Target, a 3'-5' exonuclease from Caldalkalibacillus: MFWKRKKLPFNFIQPVPLSTPLEQLSFAVVDTETTGLAVHRQDRLLELAAVIVQDNQVTDHIFHQRVNPGGQIPQPIQKLTGIKPEDVHGAPDAVTAIERFFQFLNRFEGAGWAGFHLSFDLTVLKQELKRKRYAFDRPPSLELVHLVRLFNPSASLKSLEELAQNWQVPCFKRHTAVGDALTSAYLLTRLIEHCLNRGICTWGDLIQALEQKQEQFA

Starting design, a 94-residue minibinder: SKPMTSEELQALAQSISEVVASGKGIPGMIARMRKLLEEERIAPERSEDRELMKKMLALMEEAAAQSGPENIKLSPEAKEKISALAIKMHYRNK

Here is the predicted structure of the unmutated complex.
């Protein structure tokens, strides 16, 4: 019976004063692909990507790692993602891939992670680390759907591709971790610009606006 | 009643997959899916998501009829089919 778990270290998250201007914030925009949705059971990480956004600009600092899931990739997932068994046969296992991701993050500093339906991706990472007895504390996170909803209440009914079209940002190859992370990164920068145009100017302003909308969820 | 959001449909797809994989909570999931359909919680423009949910529900209900409600067992083929439908619903909404 045990309960002590090690943590893989990373230093990306820095305290951000509430007065910090939104355009000075940095985020790691994260996306994953998996063998399926039952990530607490048999389904495993296949691909992990992150794009660094600094000072509200999508940078060329991109992490990308294909992951050996240690098992089969169902045909629907192969068709959807384009990831075949031979693409992951020589790839590292999940914990090694996550460790490389955290080493990448250590090169940068940011307010948090961001992404589209990011909670699923955080759950995937938590479960992979838990399988090997590592703890994972969820970082401060910015959910892009919540950010879009500040300006468009029907945004919760839209896919990432539809939002990219609506907000006139590039839509990269869907259902690849890099493509979706890039699309999400450009969406984030456009949403931050829109926040600034509407008088939501600081980290504190944004947090307050999101909390008010969140009451409509609960 | 308010239509389900894409977040809620994604979360439901994940929950269905977890229930199917574990074999635990099938009666509760059947009840939940029935209620969502009866309350028309899937927006009219999401007719494909509604049909995916109906197909998954039908497969679970078939297993319940064959196994009895207290001890519902899904065959490997049913698990695979439900999981594929859940994946499709999830990715339509991601």
């Amino acid at each position: 019976m045990f309960w002590k778990r090690k943590k893989l270290p990373f230093n990306f998250i820095q305290p951000v004063p509430l007065s910090t201007p939104l355009e000075q914030l940095s985020f790691a925009v994260v996306d994953t692909e998996t063998t399926g949705l039952a990530v607490h059971r048999q389904d495993r990480l296949l691909e992990l990507a992150a794009v660094i956004v600094q000072d509200n600009q999508v940078t060329d600092h991109i992490f990308h790692q294909r992951v050996n899931p240690g098992g089969q990739i169902p045909q629907p997932i192969q068709k959807l993602t384009g990831i075949k068994p031979e693409d992951v046969h020589g790839a590292p296992d999940a914990v090694t891939a996550i460790e490389r991701f955290f080493q990448f993050l250590n090169r940068f500093e940011g307010a948090g992670w961001a992404g589209f339906h990011l909670s699923f991706d955080l759950t995937v990472l938590k479960q992979e680390l838990k399988r090997k007895r590592y703890a994972f504390d969820r970082p401060p996170s910015l959910e892009l759907v919540h950010l879009v909803r500040l300006f468009n209440p029907s945004a919760s009914l839209k896919s990432l591709e539809e939002l990219a079209q609506n907000w006139q940002v590039p839509c990269f190859k869907r259902h690849t971790a890099v493509g979706d992370a890039l699309t999400s990164a450009y969406l984030l920068t456009r949403l931050i610009e829109h926040c600034l145009n509407r008088g939501i100017c600081t980290w504190g302003d944004l947090i307050q606006a999101l909390e008010q909308k969140q009451e409509q969820f609960a | 009643s308010k239509p389900m959001t894409s977040e809620e449909l994604q979360a439901l797809a994940q929950s269905i997959s977890e229930v199917v994989a574990s074999g635990k909570g099938i009666p509760g999931m059947i009840a939940r899916m029935r209620k969502l359909l009866e309350e028309e919680r899937i927006a009219p423009e999401r007719s494909e998501d509604r049909e995916l949910m109906k197909k998954m529900l039908a497969l679970m209900e078939e297993a319940a009829a064959q196994s009895g409600p207290e001890n519902i067992k899904l065959s490997p083929e049913a698990k695979e089919k439900i999981s594929a439908l859940a994946i499709k619903m999830h990715y339509r909404n991601k």

The site spans the target's Leu37–Arg41 loop, a patch around His117 and Phe120, the Ser156–Leu160 stretch, and a strand bearing Asp31 and Glu33. The binder faces it mainly with helices 1 and 4.

All structures here are modeled, so every effect on binding is a prediction, not a measurement. Each mutant alters the binder and is compared with the parent sequence, the best design so far.

## Mutant 1

Does Ser22Asp+Ser83Gln disrupt the binder's association with the target?

Prediction: No, association is promoted. In helix 1, Ser22 only grazes target Arg41, whereas Asp22 packs against it and forms a salt bridge. Gln83, in helix 4, just brushes target Gln42, and binder Ser17 gains a hydrogen bond to the target's Ala38 backbone. The charge pair is the likeliest cause, though it is not tested alone. Both mutations enter the parent sequence.

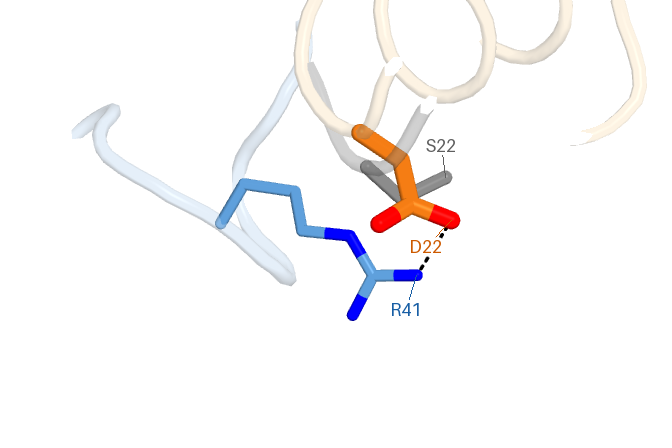
Ser22Asp beside target Arg41, with the old side chain gray, the new one orange and target residues blue. The close-ups each come from a single predicted structure, whose polar contacts are dashed; the discussion ignores those that don't recur across predictions.

## Mutant 2

How does Ser17Leu+Glu18Trp change binding?

Prediction: It erodes binding severely. In the parent sequence, these helix 1 residues grip a target loop: Ser17 bonds to the Ala38 backbone, and Glu18 to the Val39 and His40 backbones and the His40 side chain. The bulky replacements probably cannot reproduce these hydrogen bonds, and no reliable bound model emerges.

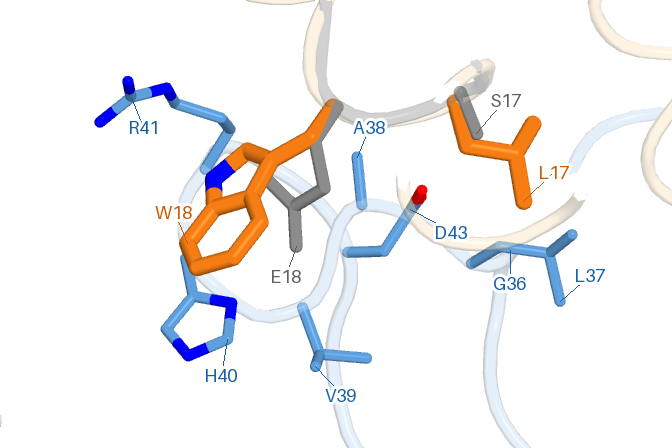
Ser17Leu+Glu18Trp overlaid on the parent's pose, beside target Gly36–Arg41.

## Mutant 3

In which direction does Glu7Trp+Gln14Leu push binding?

Prediction: Sharply downward. In helix 1, Glu7 forms a salt bridge with target Arg149, while Gln14 rests against target Leu37 and Phe120. The mutant has no convincing placement, so either hydrophobic replacement could be responsible.

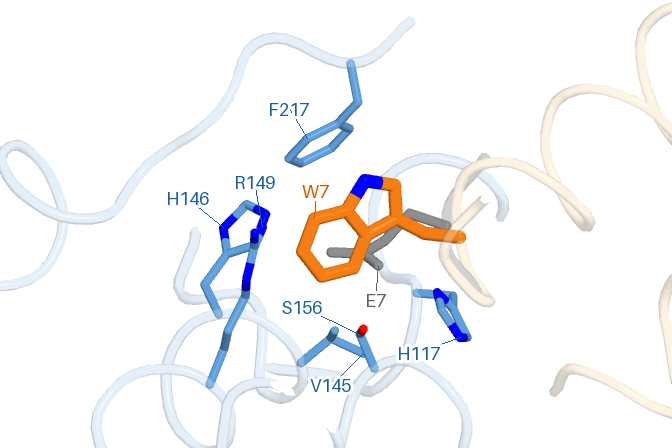
Glu7Trp near target His117, Val145 and Arg149.

## Mutant 4

Does Glu18Gln+Tyr91Trp disrupt association with the target?

Prediction: Yes, severely, and the binder's position becomes uncertain. Tyr91, in helix 4, hydrogen-bonds to target Glu33 and lies against target Leu80 and His175. Tryptophan is larger and lacks the hydroxyl, while Gln18 removes the charge facing the target loop. Both may contribute.

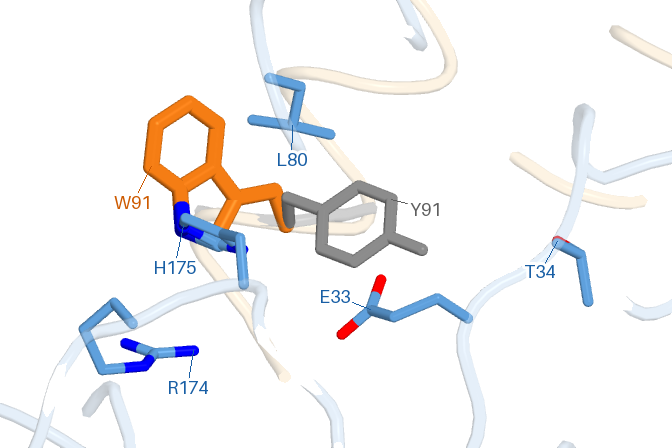
Tyr91Trp near target Glu33, Leu80 and His175.

## Mutant 5

How does Glu7Gln+Gln10Glu change binding?

Prediction: It leaves binding about as is. Position 7 loses its salt bridge with target Arg149 and position 10 its hydrogen bond to target His117, though both still touch His117. Binder Ser6 gains hydrogen bonds to the target's His117 and Lys158 backbone, which may compensate. The salt bridge appears dispensable here, and the parent sequence stays.

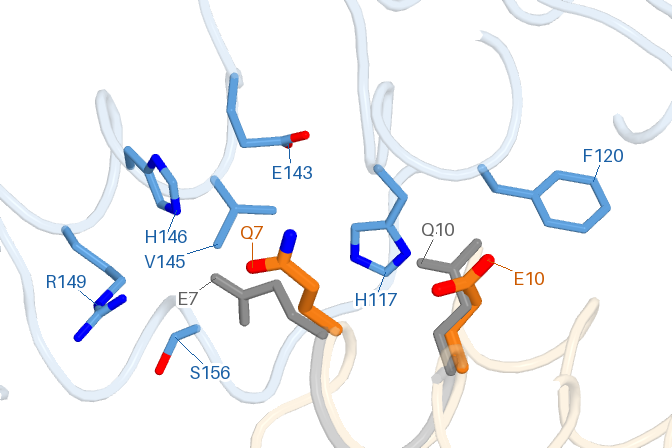
Glu7Gln+Gln10Glu near target His117 and Arg149.

## Mutant 6

Which way does Glu18Ser+Gln83Lys push binding?

Prediction: Downward. Ser18 makes none of glutamate's hydrogen bonds to target Val39 and His40, and binder Ser17 loses its bond to target Ala38. Lys83 skims target Gln42 just as Gln83 does, so the shortened side chain at 18 is the likelier cause.

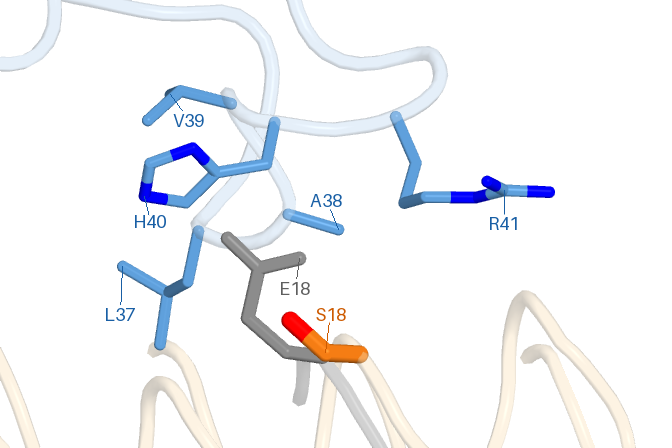
Glu18Ser beside target Ala38, Val39 and His40.

## Mutant 7

Does Glu18Gln+Asp22Glu disrupt association?

Prediction: Yes, association is badly disrupted. Gln18 touches target His40 and Arg41 but loses the hydrogen bonds to the loop. Backbone NH groups suit a carboxylate, which accepts hydrogen bonds at both oxygens, better than an amide. The longer Glu22 keeps its charge yet loses the Arg41 salt bridge. Even conservative mutations seem to upset this geometry.

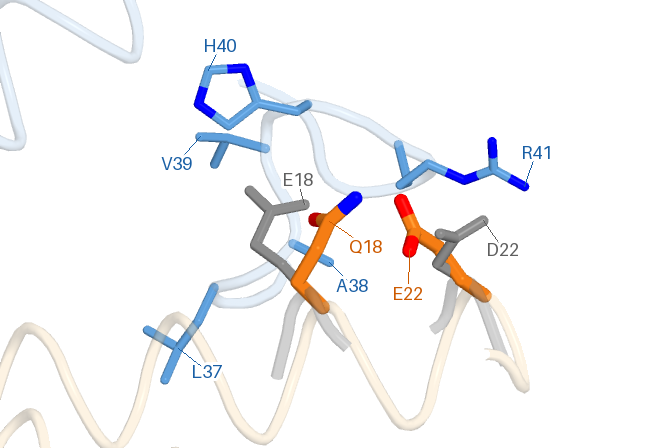
Glu18Gln+Asp22Glu beside target Val39, His40 and Arg41.

## Mutant 8

Briefly, how does Pro27Ala+Arg46Gln change binding?

Prediction: Binding stays much the same. Position 27, in helix 2, has no lasting target contact either way. In a binder loop, Gln46 gives up arginine's hydrogen bonds to the target's Ser156 and Leu157 backbones but still leans on Leu157, suggesting those bonds add little. Neither mutation is kept.

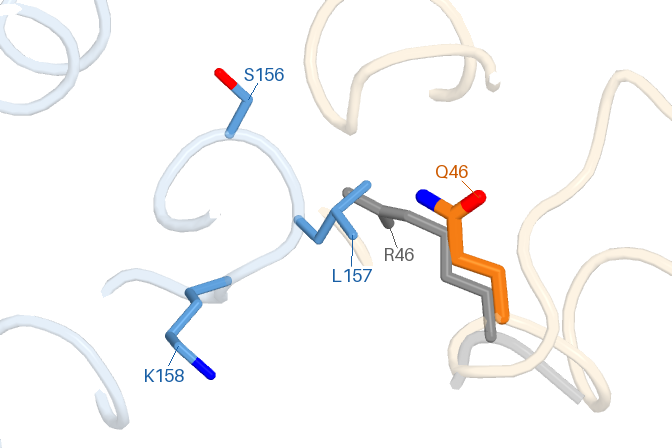
Arg46Gln near target Ser156, Leu157 and Lys158.

## Mutant 9

In which direction does Glu7Asn+Glu18Met push binding?

Prediction: Steeply downward, with no dependable model of the complex. Asn7 removes the charge facing target Arg149, and Met18 offers no carboxylate to target Val39 and His40. Since mutant 5 tolerates an uncharged position 7, suspicion falls mainly on Met18.

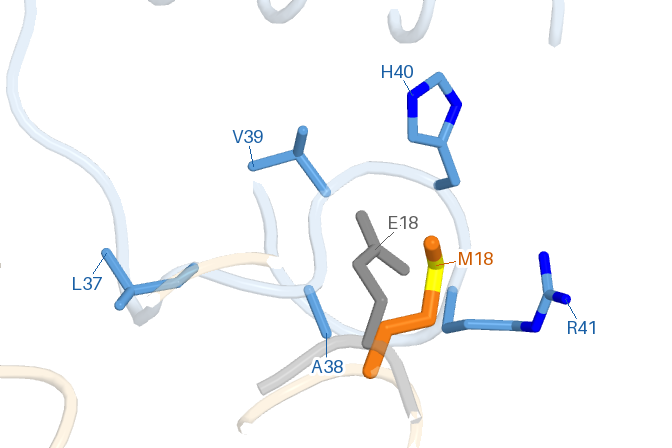
Glu18Met beside target Ala38, Val39 and His40.

## Mutant 10

Does Glu18Thr+Ala84Leu disrupt association with the target?

Prediction: Yes, severely, and no clear binding mode remains. Threonine is probably too short to replace Glu18's hydrogen bonds. Ala84, in helix 4, sits against target Pro76, where leucine may add crowding.

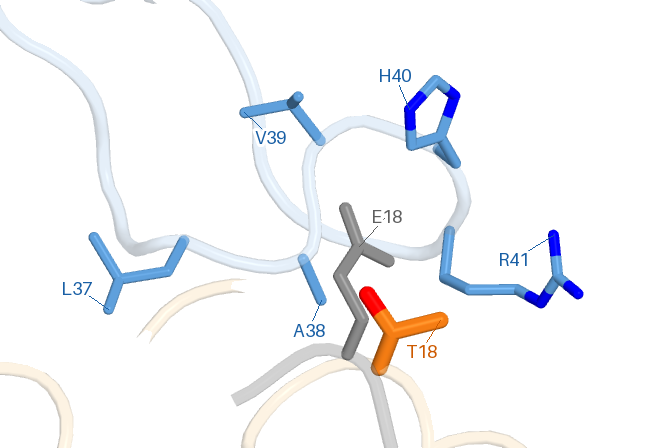
Glu18Thr beside target Ala38, Val39 and His40.

## Mutant 11

How does Lys2Asp+Ala86Tyr change binding?

Prediction: It erodes binding greatly. Near the binder's N-terminus, Asp2 loses lysine's faint contact with target Gln216 and Phe217. In helix 4, Tyr86 packs against target Leu37, which alanine hardly reaches. However, binder Glu18 loses hydrogen bonds to the target's Val39 backbone and His40 side chain, so the added ring may disturb the loop's fit.

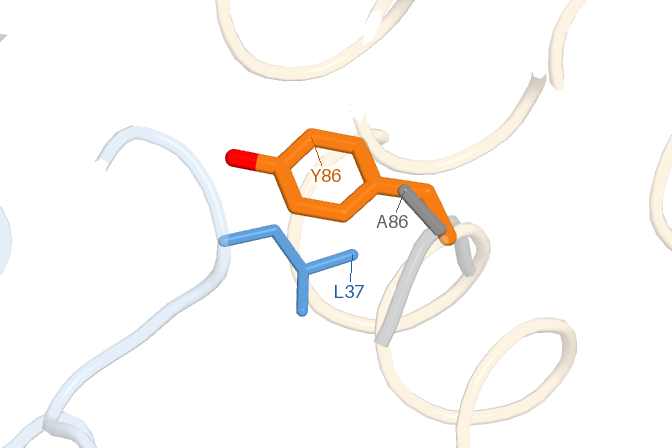
Ala86Tyr beside target Leu37.

## Mutant 12

Which way does Glu39Gln+Ile42Phe push binding?

Prediction: Essentially nowhere; it stays put. Binder positions 39, in helix 2, and 42, in the following loop, make no persistent target contact before or after, which probably explains the indifference. The parent sequence is retained.

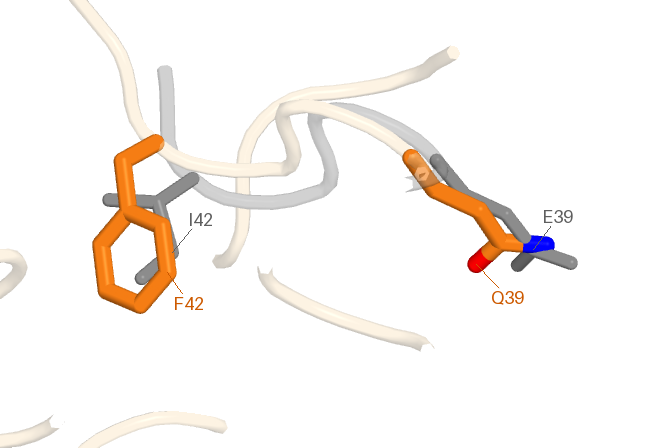
Glu39Gln+Ile42Phe, with no target residue close enough to show.

## Mutant 13

Does Ser17Phe+Asp22Val disrupt association?

Prediction: Yes, drastically, and the binder cannot be placed with confidence. Phe17 puts a large ring where serine fits against target Leu37 and Ala38, and Val22 cannot form a salt bridge with target Arg41. Crowding, lost polar bonds or both may be responsible.

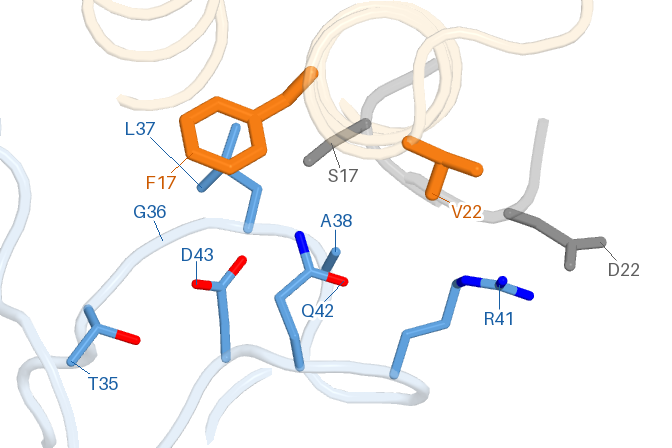
Ser17Phe+Asp22Val beside target Leu37, Ala38 and Arg41.

## Mutant 14

In short, how does Glu18Val+Tyr91Gly change binding?

Prediction: It erodes binding severely, leaving no trustworthy bound structure. Valine's side chain cannot hydrogen-bond to the target loop. Glycine removes the ring that meets target Leu80 and His175 and may loosen helix 4. The two effects cannot be separated.

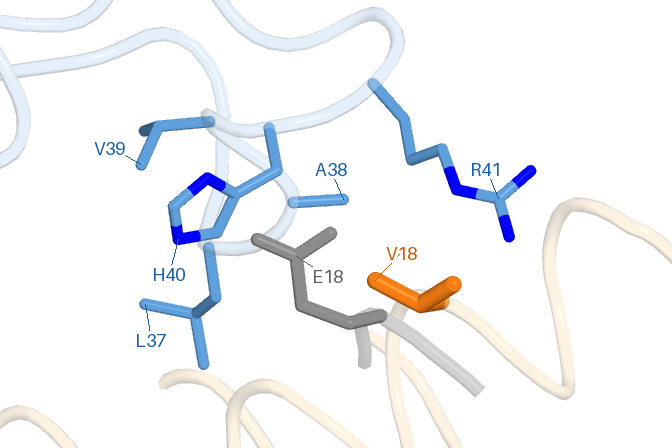
Glu18Val beside target Ala38, Val39 and His40.

## Mutant 15

In which direction does Gln10Tyr+Glu45Asp push binding?

Prediction: Neither way, to any real extent. Tyr10 trades a hydrogen bond to target His117 for packing against both His117 and Phe120, plausibly an even exchange. The shorter Asp45, in a binder loop, slips off target Leu157 and only grazes Ser156 and Lys158. The parent sequence stands.

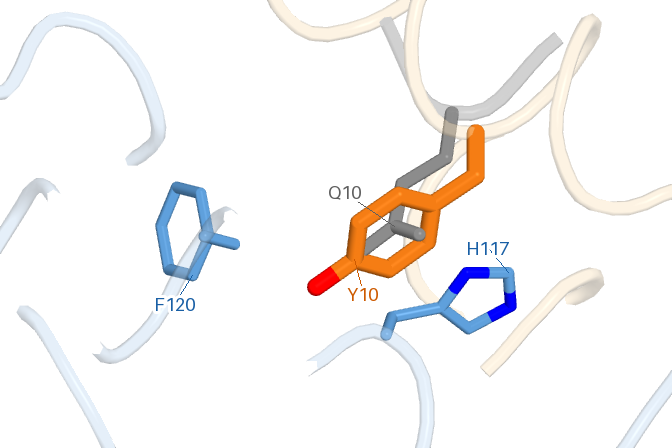
Gln10Tyr beside target His117 and Phe120.

## Mutant 16

Does Arg46Gln+Asn93Tyr disrupt association with the target?

Prediction: No, association is strongly promoted. At the end of helix 4, Asn93 hydrogen-bonds through its backbone to target His117; Tyr93 instead packs against target Leu157, which Gln46 also touches. Binder Lys94 shifts, losing its backbone bond to target Leu160 and gaining a hydrogen bond to the target's Phe116 backbone. Because Arg46Gln appears neutral in mutant 8, the ring covering the hydrophobic leucine probably drives the gain, though the two mutations may cooperate. Both are kept.

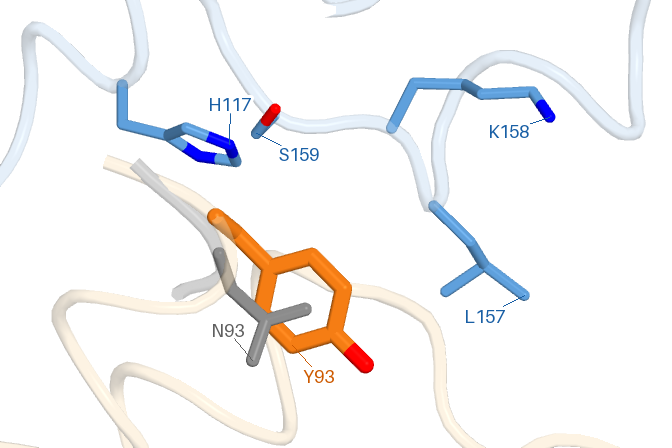
Asn93Tyr near target His117, Leu157 and Lys158.

## The final design

The best design carries Ser22Asp+Arg46Gln+Ser83Gln+Asn93Tyr. It is predicted to bind far better than the starting design, with a confidently modeled interface.

Final sequence: SKPMTSEELQALAQSISEVVADGKGIPGMIARMRKLLEEERIAPEQSEDRELMKKMLALMEEAAAQSGPENIKLSPEAKEKIQALAIKMHYRYK

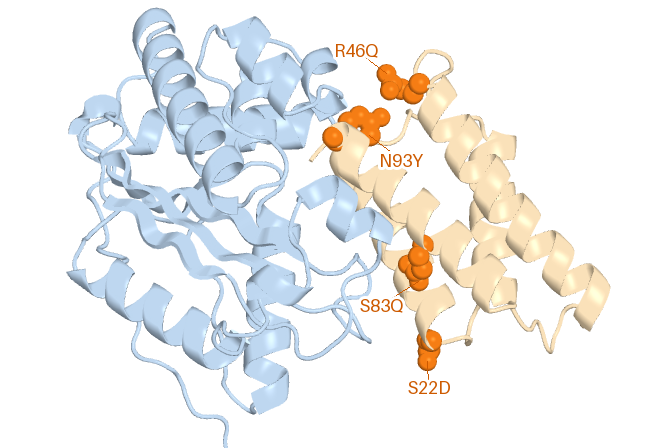
The final complex, with the target pale blue, the binder pale orange and the side chains that differ from the start as orange spheres.

## What the target wants

The predictions favor precise polar contacts from helix 1 to the target's Leu37–Arg41 loop: a small Ser17 against Ala38, Glu18 bonding to Val39 and His40, and a short, acidic Asp22 paired with Arg41. Every mutant replacing Glu18 fares worse, although each also carries another mutation.

At the binder's other end, they favor aromatic packing, with Tyr91 on target Leu80 and His175, and Tyr93 on target Leu157. Binder Gln14, Ile87 and His90 cover target Leu37, Ile77 and Phe120, while Lys94 forms salt bridges with target Asp31 and Asp121. Of these supporting residues, only Gln14 is varied.

Binder positions 10, 45 and 46 tolerate the substitutions tried, as does glutamine at 7. The models argue against replacing Glu18, changing Asp22 or Tyr91, and adding bulk at 17, 84 or 86, although paired mutations leave the individual blame uncertain.